Design review of an antibody Fv against a BolA family regulator

The target was a BolA family transcriptional regulator from Robiginitomaculaceae, possibly a single domain of the protein. The site was a largely helical surface with an adjoining strand and loops, where hydrophobic side chains lay among charged ones.

Target sequence: MGHIASLIKEKLEANFSPSHLEIIDQSHQHAHHAGAKAHAEQHGHAPGSGESHFHVIIVSEKFKGQGLLARHRAVMDVLADVMDGHVHALSLDAKAP

Starting design: VH: EVQLVESGGGLVQPGGSLRLSCAASGFTVSWSKMNWVRQAPGKGLEWVGEIKDKGDGDTTHYAESVKGRFTISRDDSKNSLYLQMNSLKTEDTAVYYCARETFIITRRREVNAGLDPWGQGTTVTVSS VL: DIVMTQTPLSLSVTPGQPASISCKSSQSLVNSEYNILLNWVLQKPGQSPQRLIYEASNRDSGVPDRFSGSGSGTDFTLKISRVEAEDVGVYYCMQLLEPPTFGQGTKLEIK

All structures were generated by modelling, and the effects on binding were predicted from those interfaces, not measured. Numbering is sequential along each chain; antibody residues are marked VH or VL, and unmarked residues belong to the target.

At the start, in CDR-H1, VH Thr28 hydrogen-bonded to Lys95 and VH Trp31 lay against Arg71, Lys95 and Ala96. CDR-H2 met Gly67 and Leu68, with a salt bridge from VH Asp53 to Arg71. CDR-H3 reached from Leu68 and Leu69 across the helix to the strand at Ala89 and Leu90. This served as the first working design.

1. VH Ser32Trp, in CDR-H1, left predicted affinity about level. Serine had no stable contact, whereas tryptophan touched Leu68, Leu92 and Asp93 and hydrogen-bonded to the last. Elsewhere, VH Ile105 reached Val75 and VH Glu110 formed a salt bridge with Arg73, but hydrogen bonds from VH Asp56 to the Leu68 backbone and from VH Glu110 to His72 disappeared. Gains and losses may have cancelled, and the change was not kept.

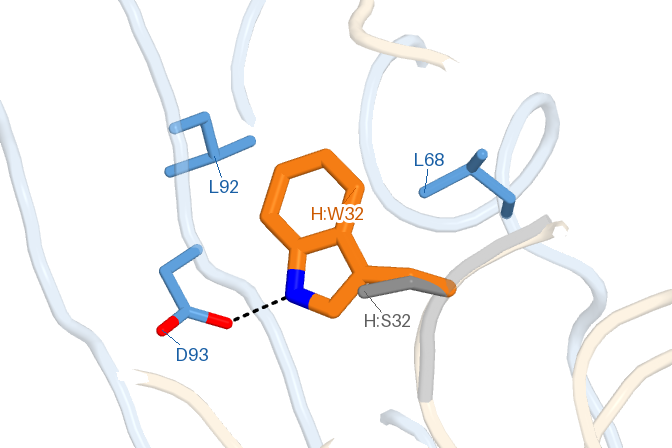
VH Ser32Trp, with the old side chain in gray, the new one in orange, and target Leu68, Leu92 and Asp93 in blue. These views use one predicted model apiece and draw its polar contacts as dashes; the description keeps to bonds found in a majority of the models.

2. With VH Arg100Lys, in CDR-H3, computed binding went down. Arginine had only grazed Asp93, and the lysine variant could not be placed reliably, so the contacts leave the loss unexplained. Positive charge alone was apparently insufficient, and arginine stayed.

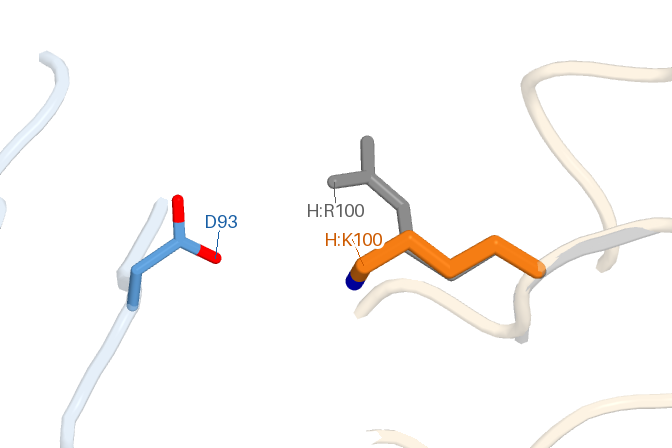
VH Arg100Lys near target Asp93, with the variant overlaid on the earlier design's pose.

3. VH Ile105Leu, in CDR-H3, was predicted to be harmless but brought no gain. Both residues rested against Met76 and Leu90 and made a main-chain hydrogen bond with Leu90. That bond needs no particular side chain, and the two isomers probably covered this hydrophobic patch similarly. The working design kept isoleucine.

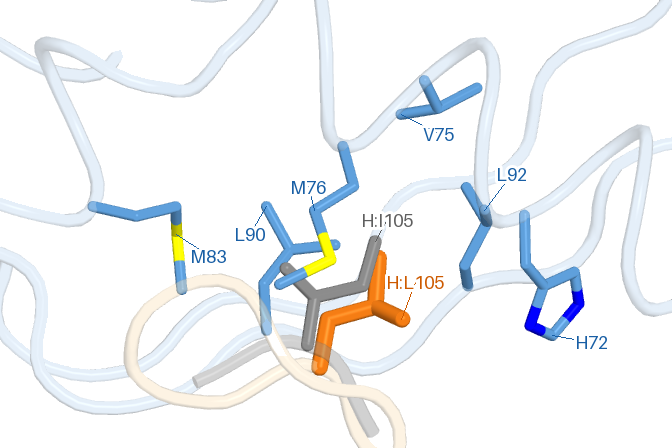
VH Ile105Leu among target His72, Val75, Met76, Met83, Leu90 and Leu92.

4. VH Arg107Ser, further along CDR-H3, was predicted to impair binding. Arginine made only marginal contact with Met83, Gly85 and His88, and the serine variant gave no dependable pose. Its reach or its charge near acidic Asp84 may have favored arginine, though the contacts do not establish this. The change was dropped.

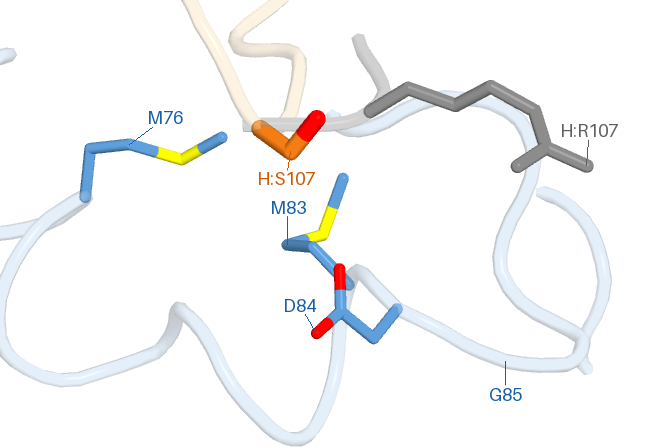
VH Arg107Ser with target Met76, Met83, Asp84 and Gly85.

5. After VH Arg109Val, in the same loop, predicted affinity fell. Arginine had merely brushed Met76, and the variant's placement was uncertain, leaving no clear explanation in the contacts. A β-branched valine might have altered the loop's shape. Arginine was retained.

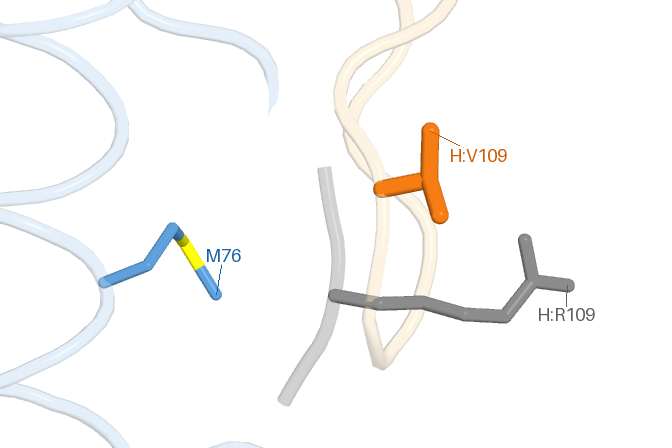
VH Arg109Val beside target Met76.

6. The step to VH Ile104Trp, also in CDR-H3, made the modelled interface deteriorate. Isoleucine had sat against Ala89 on the strand; with tryptophan, no trustworthy arrangement emerged. The indole may have been too bulky so close to the main-chain pairing of VH Ile105 with Leu90, and it was not adopted.

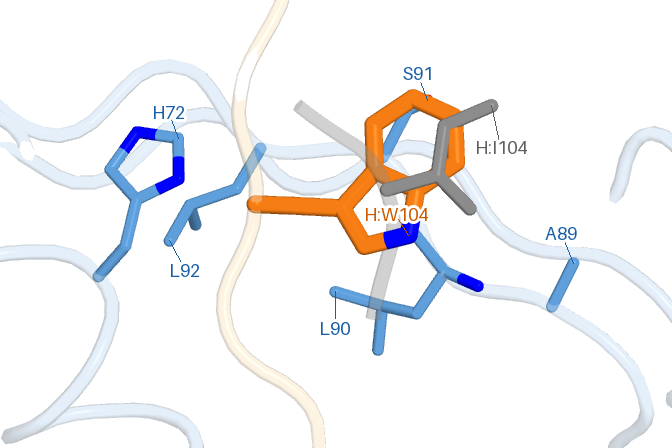
VH Ile104Trp superimposed on the earlier design's pose, with target His72, Ala89, Leu90, Ser91 and Leu92.

7. VH Asp56Asn, in CDR-H2, was predicted to be harmful. Aspartate had touched Gly67 and hydrogen-bonded to the Leu68 backbone, while the asparagine variant could not be positioned with confidence. Leu68 begins a helix, where exposed backbone NH groups generally favor a negative partner, so a neutral amide was plausibly a poorer match. Aspartate remained.

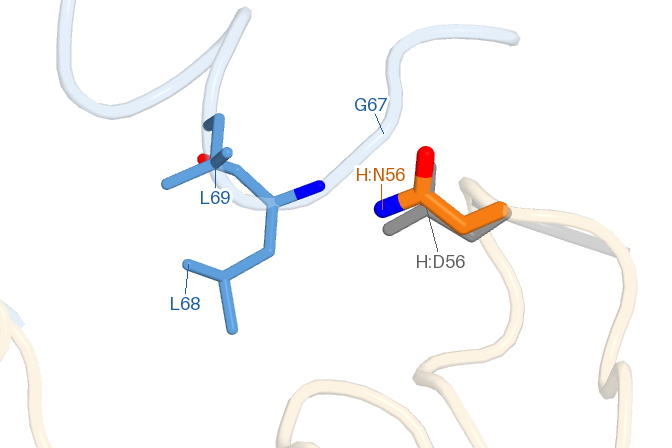
VH Asp56Asn laid onto the earlier design's pose, next to target Gly67, Leu68 and Leu69.

8. With VH Thr106Met, in CDR-H3, computed binding went up. Threonine had contacted Ala89; methionine lay against His88, and VH Glu110 gained contact with Leu69. The longer, flexible side chain probably suited the histidine ring, although a shift of the loop may also have contributed. The change entered the working design.

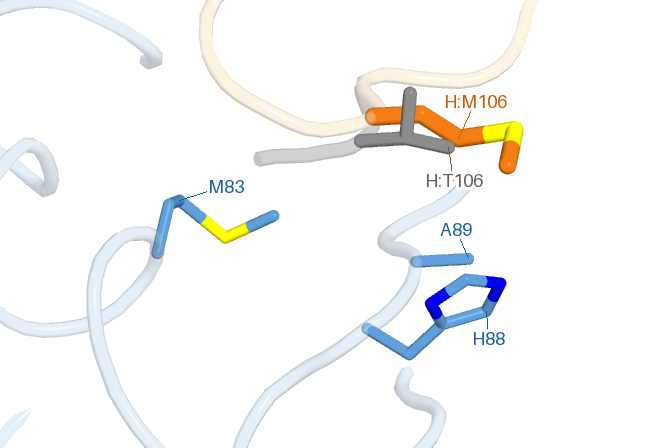
VH Thr106Met with target Met83, His88 and Ala89.

9. After VH Lys33Trp, in CDR-H1, predicted affinity rose sharply. Lysine had no consistent partner, whereas tryptophan covered Leu68 and Leu69. VH Asp53 also gained contact with Gly67 and a hydrogen bond to the Leu68 backbone. Replacing a charge with a broad aromatic face likely buried the leucines and helped seat CDR-H2 at the start of the helix. It was carried forward alongside VH Met106.

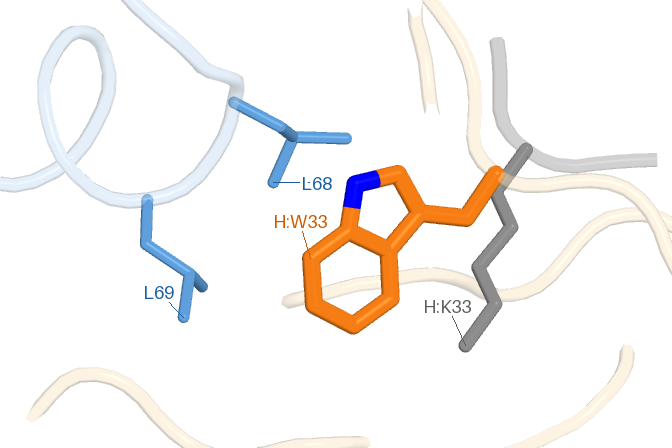
VH Lys33Trp beside target Leu68 and Leu69.

10. VH Phe103Val, in CDR-H3, was predicted to impair binding severely. Phenylalanine had pressed against the same Leu68 and Leu69, and the valine variant yielded no reliable complex. Valine is hydrophobic too, but was probably too short to replace the ring over this patch. Phenylalanine stayed.

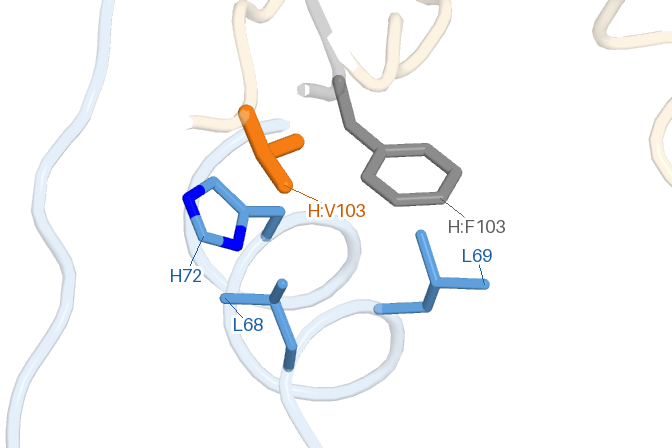
VH Phe103Val with target Leu68, Leu69 and His72.

11. VL Arg59Leu, in CDR-L2, left computed binding essentially unchanged. Arginine had skimmed His30; leucine met His33, and VL Asp65 picked up contact with His32. These contacts away from the main patch seemed to add little, and the working design stood as before.

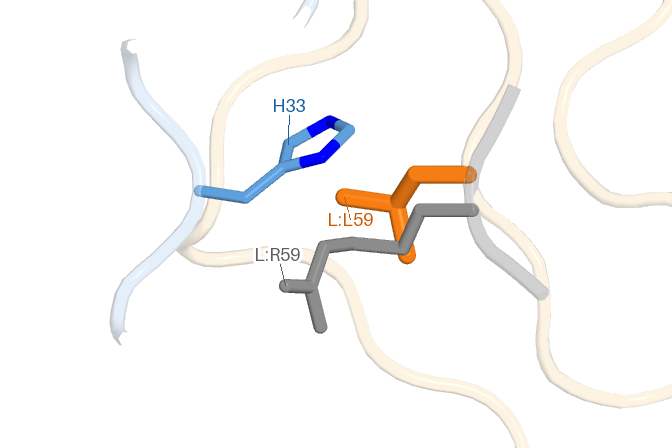
VL Arg59Leu near target His33.

12. VL Ser61His, also in CDR-L2, was predicted to be neutral. Serine's hydrogen bond to Gln29 gave way to histidine packing against that residue, apparently an even exchange. Serine was kept.

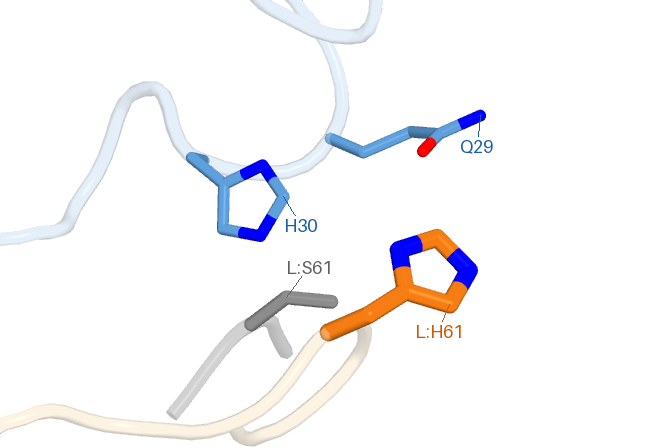
VL Ser61His with target Gln29 and His30.

13. With VH Trp33Phe, back in CDR-H1, the modelled interface deteriorated. Tryptophan had spanned Leu68 and Leu69, but phenylalanine reached only Leu68, and VH Asp53 lost its contact with Gly67. This suggested that the size of the indole mattered beyond its aromatic character. Tryptophan remained in the working design.

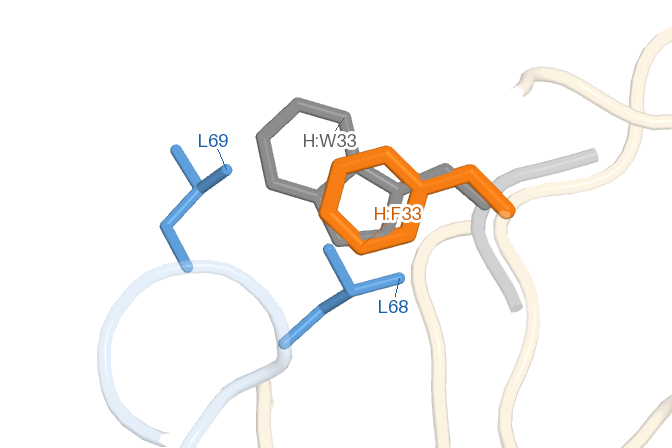
VH Trp33Phe beside target Leu68 and Leu69.

14. VH Gly55Lys, in CDR-H2, sent predicted affinity steeply down. Glycine had lain in faint contact with Gly65, Gln66 and Gly67, and no convincing pose was found for the lysine variant. There may have been no room for a side chain, or the turn may have needed backbone angles that favor glycine. The change was set aside.

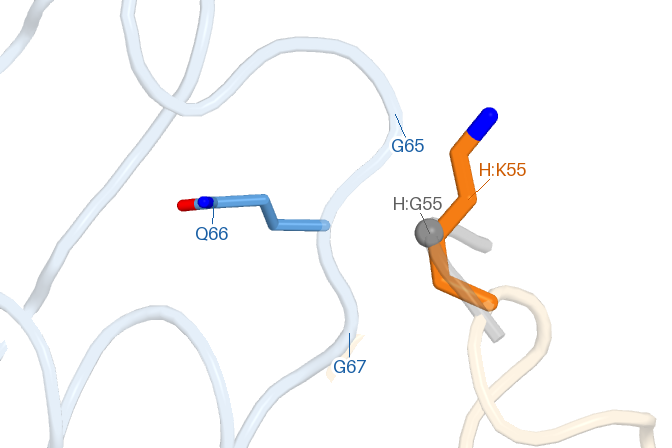
VH Gly55Lys alongside target Gly65, Gln66 and Gly67.

15. VH Glu110Leu, in CDR-H3, was predicted to improve binding. Glutamate had touched His72 and hydrogen-bonded to it; leucine gave up that bond and nestled against Leu69, His72 and Met76. Meanwhile, VH Met106 lost a contact with Ala89. A nonpolar side chain probably suited this largely hydrophobic helix face better than a carboxylate, which is costly to bury. The change was kept.

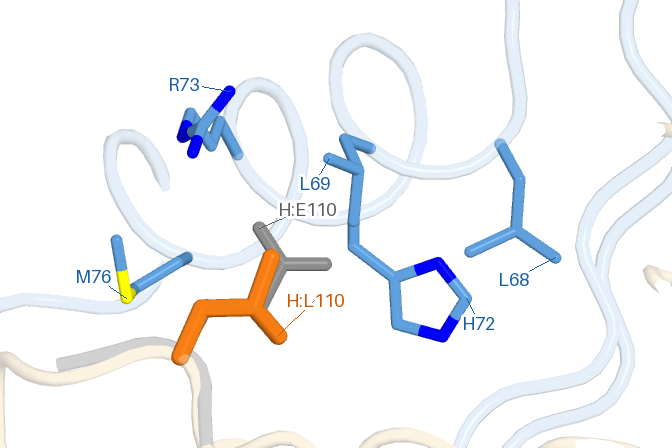
VH Glu110Leu among target Leu68, Leu69, His72, Arg73 and Met76.

The best design overall carried VH Lys33Trp/Thr106Met/Glu110Leu. Its predicted binding was far better than the starting design's, and its interface was modelled with confidence.

Final design: VH: EVQLVESGGGLVQPGGSLRLSCAASGFTVSWSWMNWVRQAPGKGLEWVGEIKDKGDGDTTHYAESVKGRFTISRDDSKNSLYLQMNSLKTEDTAVYYCARETFIIMRRRLVNAGLDPWGQGTTVTVSS VL: DIVMTQTPLSLSVTPGQPASISCKSSQSLVNSEYNILLNWVLQKPGQSPQRLIYEASNRDSGVPDRFSGSGSGTDFTLKISRVEAEDVGVYYCMQLLEPPTFGQGTKLEIK

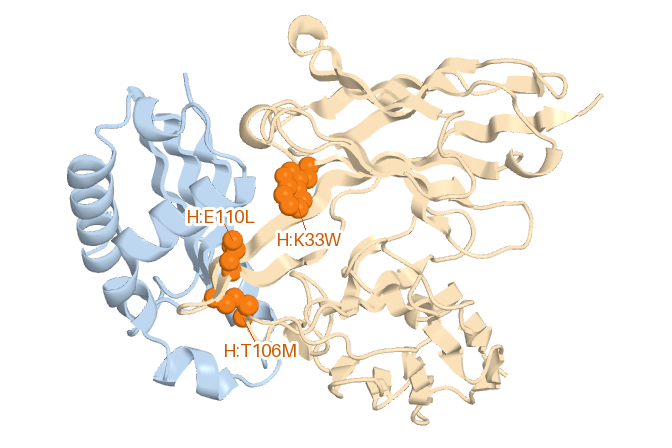
The whole final complex, with the target in pale blue, the binder in pale orange, and side chains that differ from the start as orange spheres.

For this target, the predictions chiefly favored broad hydrophobic cover of Leu68 and Leu69, with tryptophan at VH 33 and phenylalanine at VH 103. Leucine at VH 110 extended that cover to His72 and Met76. Toward the strand, they favored methionine at VH 106 against His88 and accepted isoleucine or leucine at VH 105, whose backbone paired with Leu90. At the start of the helix, aspartate was preferred at VH 56 and glycine at VH 55.

The final model also retained the contacts of VH Thr28 and VH Trp31, and showed salt bridges from VH Asp53 to Arg71, VH Arg108 to Asp84 and VL Glu33 to Arg73. None of these antibody positions was varied, so their individual worth is unknown.

The predictions argued against smaller side chains at VH 33 and VH 103, tryptophan at VH 104, lysine at VH 55 and a neutral amide at VH 56. They also disfavored the replacements tried for VH Arg100, VH Arg107 and VH Arg109, so sparse contact did not mark a residue as free to change. Nor did new contacts guarantee a benefit: those made at VH 32, VL 59 and VL 61 left computed binding about where it had been.